The binder covers a long helical stretch of bacterial ribosome-binding factor A, where a ridge of isoleucines runs between charged side chains, and reaches onto the strands beside it.

Target sequence: MPSPIRLTRINDRFQQELSMMFARSEVRDPRVAGVTVTEVSVDREFSYAEIYVSAVEGITRSDEILKGLESATPFIRKYLSDRIELRSFPRLRFHWDVTPEKADRIEQIIAAIHADDKKKK

The starting design is a helical minibinder of 90 residues: QPELLKELLPLVKKYKKQKFSRRARRQLFRFFEKAVKLLQKKGKSHEKEIEELEEEAEALLENIKMTPSQRRLMRKLFKNFIEIAKKRSQ

A model of the two together, with the target as the first chain:
Amino acid sequence: MPSPIRLTRINDRFQQELSMMFARSEVRDPRVAGVTVTEVSVDREFSYAEIYVSAVEGITRSDEILKGLESATPFIRKYLSDRIELRSFPRLRFHWDVTPEKADRIEQIIAAIHADDKKKK
Amino acid sequence: QPELLKELLPLVKKYKKQKFSRRARRQLFRFFEKAVKLLQKKGKSHEKEIEELEEEAEALLENIKMTPSQRRLMRKLFKNFIEIAKKRSQ
């Protein structure tokens, strides 16, 4: 069973390779355009890699992007397996990450409170 | 208070650039959601909620894995939120 430090390095390597793959447009499906990888979590048994994604457009693009990623899964898995050596290569599961847009909402609320306080002068 | 809110926005922008795990981001968002709701309220009836927020901030600083620079940022961010909430409840 890999150590926590080795799992962290594997997760980082997956995220790095995926980010470069998307930046270079290696996946040609237009549905994945603009996708950003926010986190990867590979389990200790190397059965699954949970890949979290977002896009600047937010949740409105989530179905489109996830369908493109699911369709491209055999290509993406092969791409990663050619570049990352593991005893057995995990199956990929893609998930939408709402936390970037939630953080944006918090910032917007603070800005509105600030603007509202200035108006009371 | 406008000056404290003005200082808060850059801190939130710095937070958004940090690399936290998804689990950590969900826990931190829970704090931020409670904090902004409290900032939107008026009156003195919020002392209990402020105490709960202070307790949650200390728990998050203790339990979430952070680099020293992340810890400094989050401590300042939490302190700023709580200070604003206290002043608005007066």

All structures and outcomes here come from computation, not from experiment. Each variant makes changes to the binder in the running best, which at first is the starting design.

## Variant 1

Problem: Binder L9 rests on target I110 and A111, while binder R22 hydrogen-bonds to target Y52 and, through a backbone bond, E39. What do L9F and R22H do?

Solution: The variant scores below the running best. F9 adds target H114, but H22 lacks the bond to Y52, and binder K13 loses its salt bridge to target E107. The lost polar contacts may outweigh the added packing.

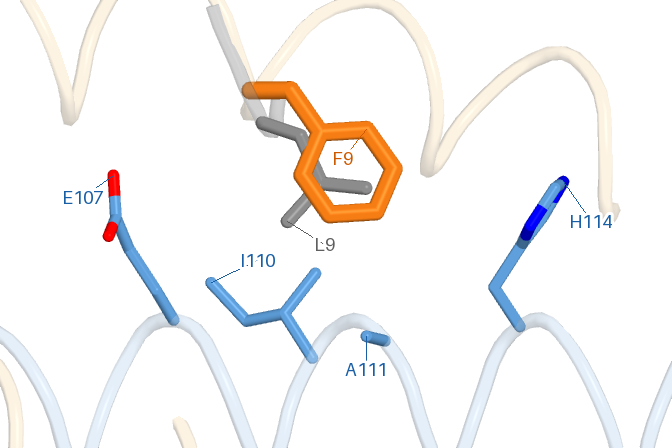
L9F, with the old side chain gray, the new one orange, and target E107, I110, A111 and H114 blue. These views use one predicted model apiece and draw its polar contacts as dashes; a bond that most other predictions lack is treated as absent in the text.

## Variant 2

Problem: Binder P2 grazes target H114, and binder E58, in helix 3, has no lasting target contact. How do P2D and E58L fare?

Solution: They score level with the running best and are not kept. D2 forms a salt bridge with target K121, while L58 stays uninvolved. An ion pair at the rim may be worth little because water competes for both charges.

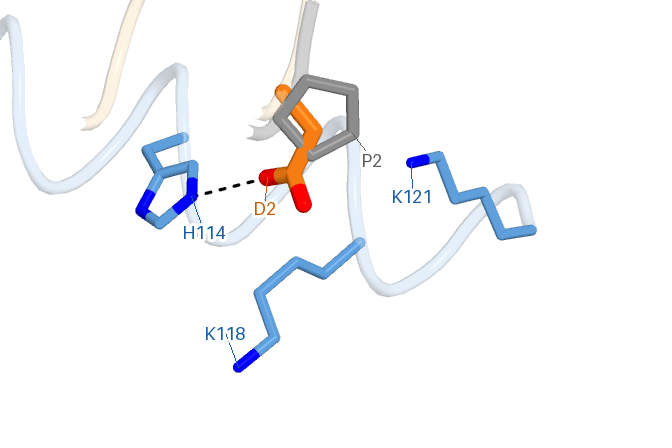
P2D near target H114, K118 and K121.

## Variant 3

Problem: In binder helix 2, V36 lies against target I106 and I109, and L39 brushes target I113. What follows from V36F and L39M?

Solution: This pair scores far below the running best, with no reliable placement on the target. A phenyl ring may be too bulky for the valine's place, though the methionine could also contribute.

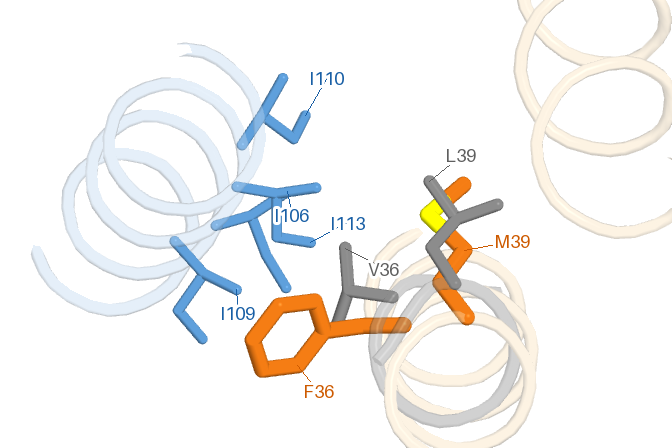
V36F and L39M overlaid on the earlier pose, with target I106, I109, I110 and I113.

## Variant 4

Problem: Binder L5 sits against target I113 and H114, and binder E33 just reaches target I106. What happens with L5F and E33D?

Solution: The result scores far below the running best. Its modelled position is uncertain, so contacts cannot tell us whether the larger ring, the shorter acid or their combination is responsible.

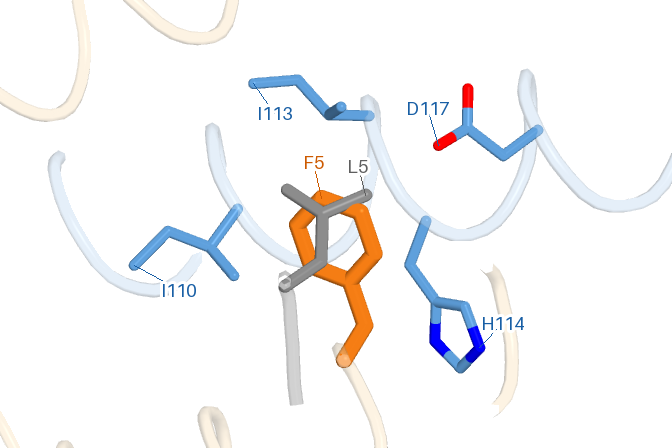
L5F beside target I110, I113, H114 and D117.

## Variant 5

Problem: Binder L9 meets target I110 and A111, and the binder's loop residue K42 lies near another positive charge, target K120. How do L9F and K42H compare?

Solution: They score below the running best. H42 makes no stable contact, F9 adds target H114, and binder R22 loses its bond to target Y52. Binder K13 parts from target E107 in both L9F variants, suggesting that the ring disturbs this neighboring salt bridge.

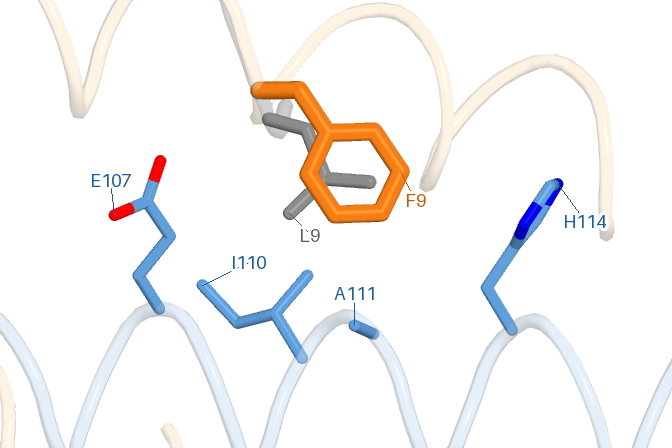
L9F among target E107, I110, A111 and H114.

## Variant 6

Problem: Binder L8 and F32 cover target I110 and I106 respectively. In the binder's loops, S21 skims target E39 and K42 neighbors target K120. What comes of L8F, S21N, F32L and K42W?

Solution: Together they score far below the running best and yield no dependable complex. Enlarging one hydrophobic side chain while shrinking another may spoil the fit along the ridge, but no change is isolated.

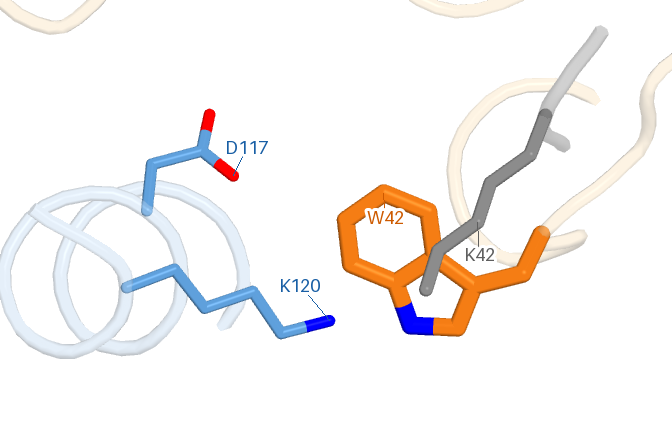
K42W near target D117 and K120.

## Variant 7

Problem: Binder L5 contacts target I113 and H114, and binder K16 forms salt bridges with target D104 and E107. Binder F29 leans on target K102 and I106, with binder K42 near target K120. What about L5R, K16I, F29M and K42Y?

Solution: The set scores far below the running best, without a trustworthy docked position. Plausibly, it is costly both to put a charge against isoleucine and to deprive two acids of their lysine.

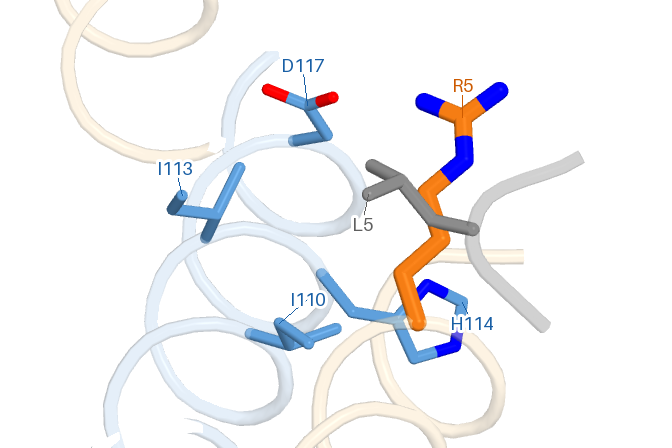
L5R overlaid on the earlier pose, with target I110, I113, H114 and D117.

## Variant 8

Problem: Binder Y15 lightly touches target A103. Binder R25 pairs with target E39 and D97 and hydrogen-bonds to target T99. Where do Y15E and R25D land?

Solution: They score far below the running best, and the arrangement of the chains is unresolved. D25 would face two acids, so repulsion is a likely cause, although E15 may share the blame.

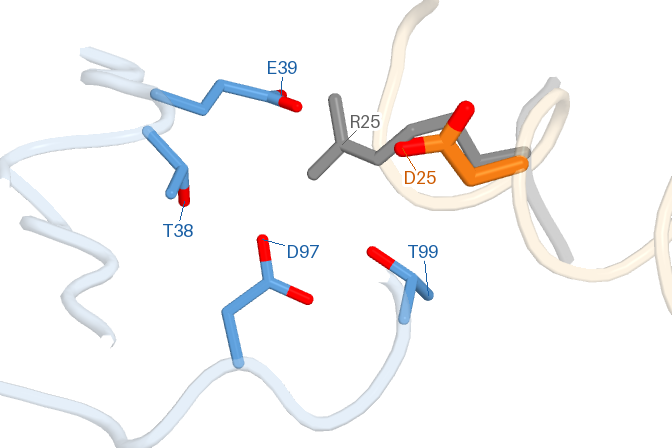
R25D overlaid on the earlier pose, with target T38, E39, D97 and T99.

## Variant 9

Problem: Binder K13 makes a salt bridge with target E107, and binder L39 has glancing contact with target I113. What is the effect of K13R and L39R?

Solution: The variant scores far below the running best and cannot be placed with confidence. R13 keeps the charge but alters its shape, and R39 brings charge toward the hydrophobic ridge. Either might interfere.

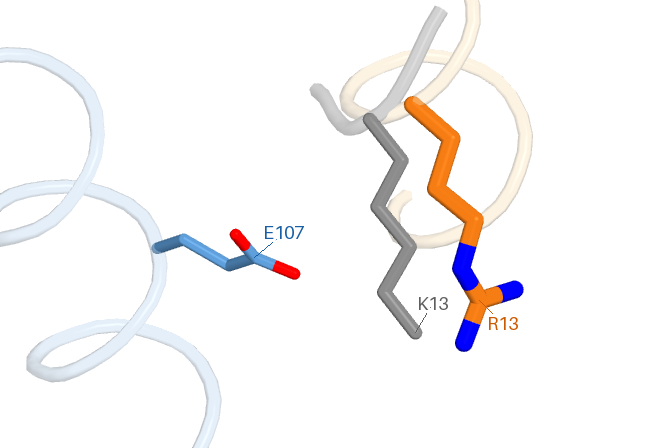
K13R overlaid on the earlier pose, with target E107.

## Variant 10

Problem: The binder's loop residue K19 grazes target Q15, and binder R22 lies on target Y52, bonding to it and to target E39. How do K19L and R22T perform?

Solution: They score far below the running best, with no well-defined binding mode. Threonine may be too short to cover the tyrosine, and losing the loop's positive charge could matter too.

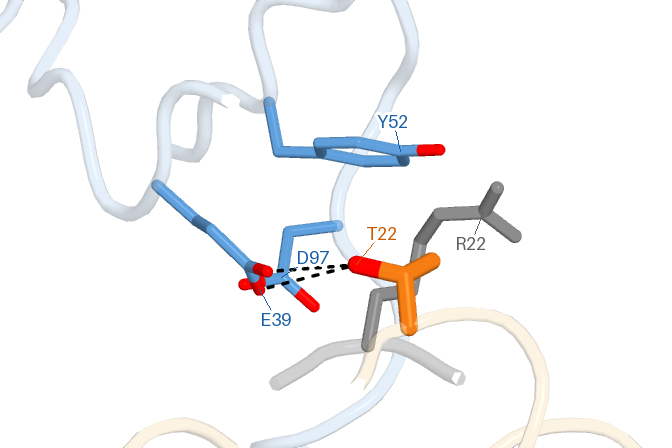
R22T beside target E39, Y52 and D97.

## Variant 11

Problem: In binder helix 1, K6 brushes target H114 and L8 presses on target I110. What do K6E and L8H bring?

Solution: The pair scores far below the running best, leaving the interface uncertain. Polar histidine is probably a poorer partner for isoleucine than leucine is, though the charge reversal cannot be ruled out.

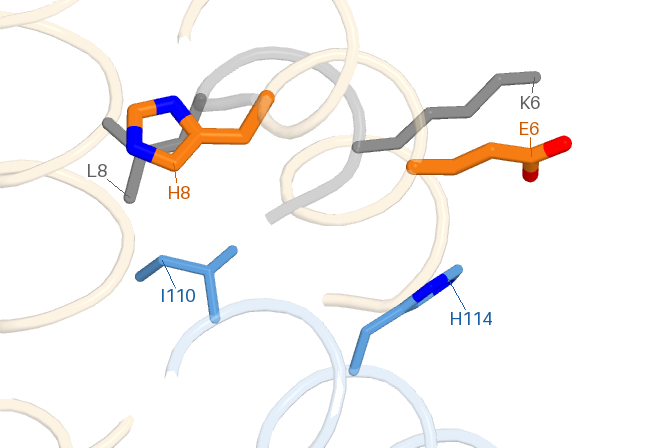
K6E and L8H with target I110 and H114.

## Variant 12

Problem: Binder L5 spans target I113 and H114, while binder L39 scarcely reaches that isoleucine. How does the design respond to L5V and L39F?

Solution: It scores below the running best. V5 touches target I110 and H114 but leaves I113, which F39 picks up and binder Q40 loses. The ring may not make up for the packing given away.

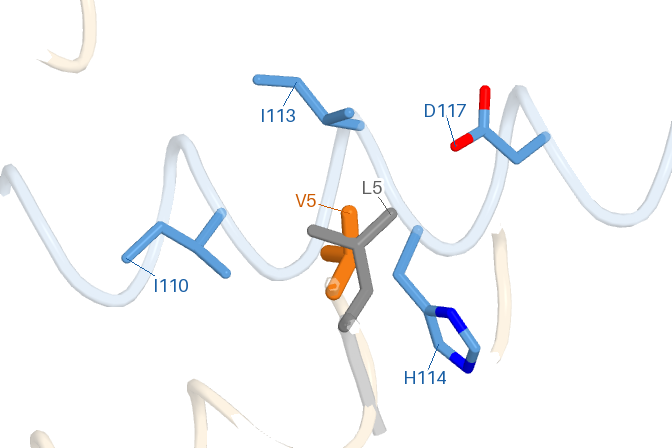
L5V near target I110, I113, H114 and D117.

## Variant 13

Problem: Binder L5 rests on target I113 and H114, and binder F29 on target K102 and I106. What results from L5F and F29I?

Solution: This variant scores above the running best and replaces it. F5 adds target I110, I29 adds target T99 and A103, and binder E33 gains a salt bridge to target K102. Binder R22 loses its bond to target Y52, and binder V36 leaves target I106. Broader packing likely outweighs those losses. Since L5F also appears in the much poorer variant 4, its accompanying change evidently matters.

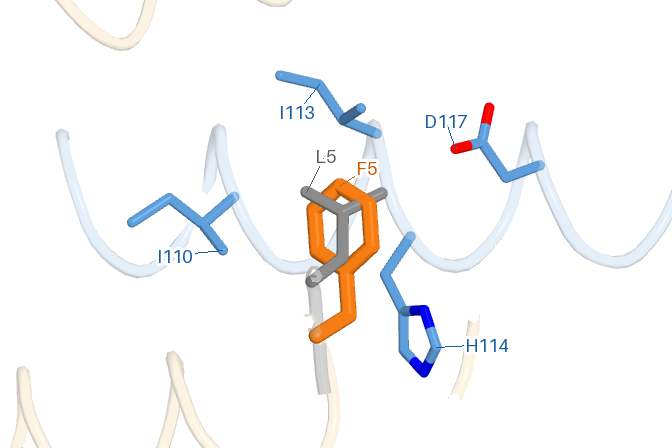
L5F against target I110, I113, H114 and D117.

## Variant 14

Problem: Binder P2 skims target H114, binder R22 contacts target E39 and Y52, and binder Q40 lies on target I109 and I113. Binder S89 has no regular target partner. What do P2D, R22H, Q40A and S89A do?

Solution: They score above the running best, and all four carry forward. D2 hydrogen-bonds to target H114, and H22 retains the backbone bond and tyrosine packing while adding target D97. A40 only brushes I113, and A89 remains uninvolved. The new contacts may help, but P2D and R22H bring no gain in their earlier pairings, so neither earns sole credit.

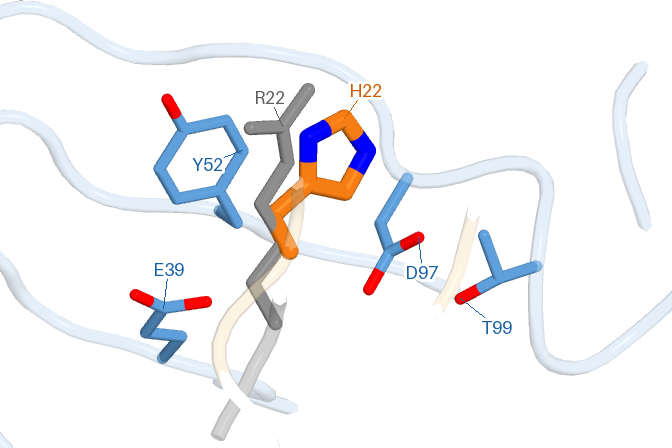
R22H with target E39, Y52, D97 and T99.

## Variant 15

Problem: Binder K13 pairs with target E107, and binder I29 nestles among target T99, K102, A103 and I106. How do K13G and I29F turn out?

Solution: The variant scores far below the running best. G13 hardly reaches E107, and F29 keeps only K102 and I106. Among other losses, binder E33 gives up its salt bridge to K102. Fewer ion pairs and narrower packing probably both count, and glycine may also loosen helix 1.

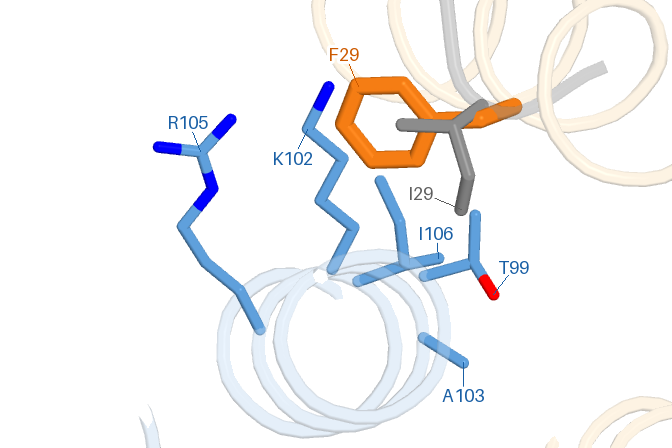
I29F among target T99, K102, A103, R105 and I106.

## Variant 16

Problem: Binder D2 bonds to target H114, and binder F5 covers target I110, I113 and H114. Binder F32 and E33 meet target I106, with E33 also pairing with target K102. What follows from D2P, F5I, F32L and E33R?

Solution: The combination scores far below the running best, and no convincing complex emerges. Removing two rings may thin the packing, while proline lacks aspartate's bonding group and R33 could repel K102.

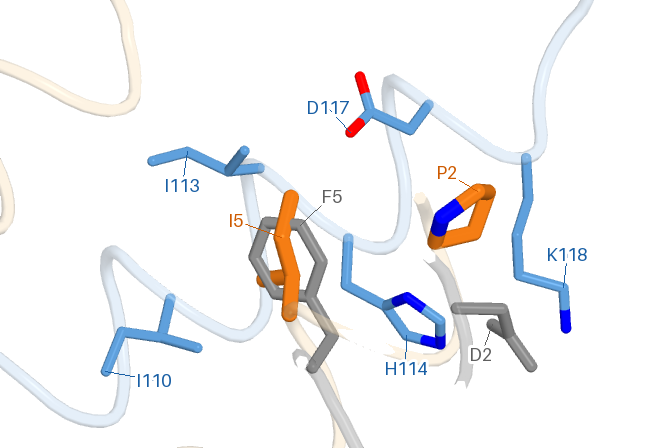
F5I and D2P near target I110, I113, H114, D117 and K118.

## Variant 17

Problem: Neither R23 in binder helix 2 nor K79 in binder helix 4 consistently touches the target. What happens with R23E and K79E?

Solution: The pair scores above the running best and is kept. Neither glutamate makes a lasting target contact, and the only new encounter puts binder K42 near the like-charged target K120, so contacts do not explain the gain. A shift in overall charge or in interactions within the binder might.

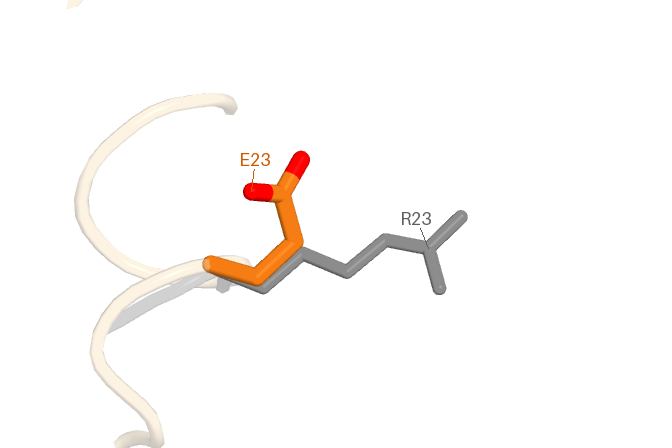
R23E, with no target residue close enough to draw.

## Variant 18

Problem: Binder R25 engages target E39, D97 and T99, and binder E33 pairs with target K102. How do R25Y and E33Y fare?

Solution: They score far below the running best, with the binder's placement in doubt. Neutral tyrosines cannot reproduce the salt bridges, which is the likely cost.

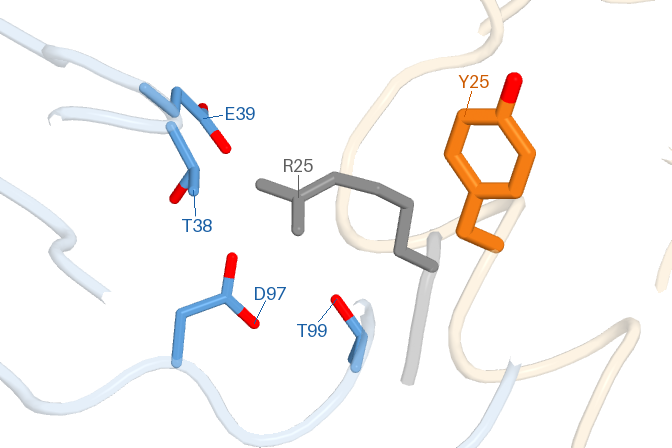
R25Y overlaid on the earlier pose, with target T38, E39, D97 and T99.

## What the target wants

The overall best is variant 17, which scores far above the start and has a confidently predicted interface. It carries P2D, L5F, R22H, R23E, F29I, Q40A, K79E and S89A.

Final sequence: QDELFKELLPLVKKYKKQKFSHEARRQLIRFFEKAVKLLAKKGKSHEKEIEELEEEAEALLENIKMTPSQRRLMRKLFENFIEIAKKRAQ

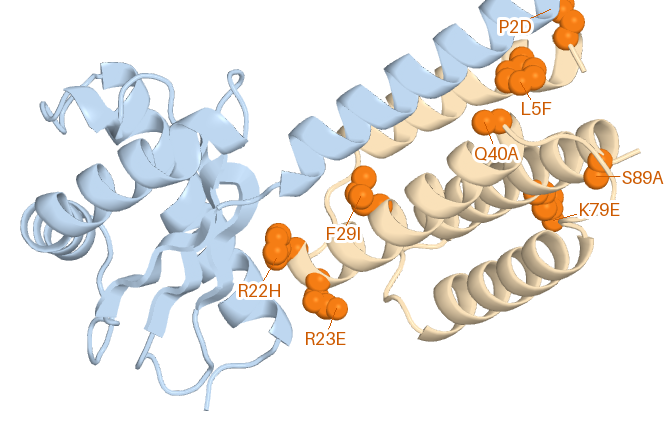
The whole final complex, with the target pale blue, the binder pale orange and side chains that differ from the start as orange spheres.

The predictions favor a fitted hydrophobic face over target I106, I109, I110 and I113, supplied by binder F5, L8, L9, I29, F32, V36 and F81. Shape seems to count more than bulk: phenylalanine at 5 together with isoleucine at 29 is preferred, whereas every variant with a ring at 8, 9 or 36 scores lower.

Around that face, they favor complementary charges. Binder K13 and K16 meet target E107, with K16 also reaching target D104, and binder R25 bridges target E39 and D97. Binder E33, K19 and R88 pair with target K102, D12 and D117 respectively. At the edges, binder D2 offers target H114 a hydrogen bond, and binder H22 lies against target Y52 and D97.

The predictions argue against putting polar or charged groups on the ridge, or replacing the salt-bridging residues at binder positions 13, 16, 25 and 33. Because every variant combines changes, these preferences for single positions remain inferences.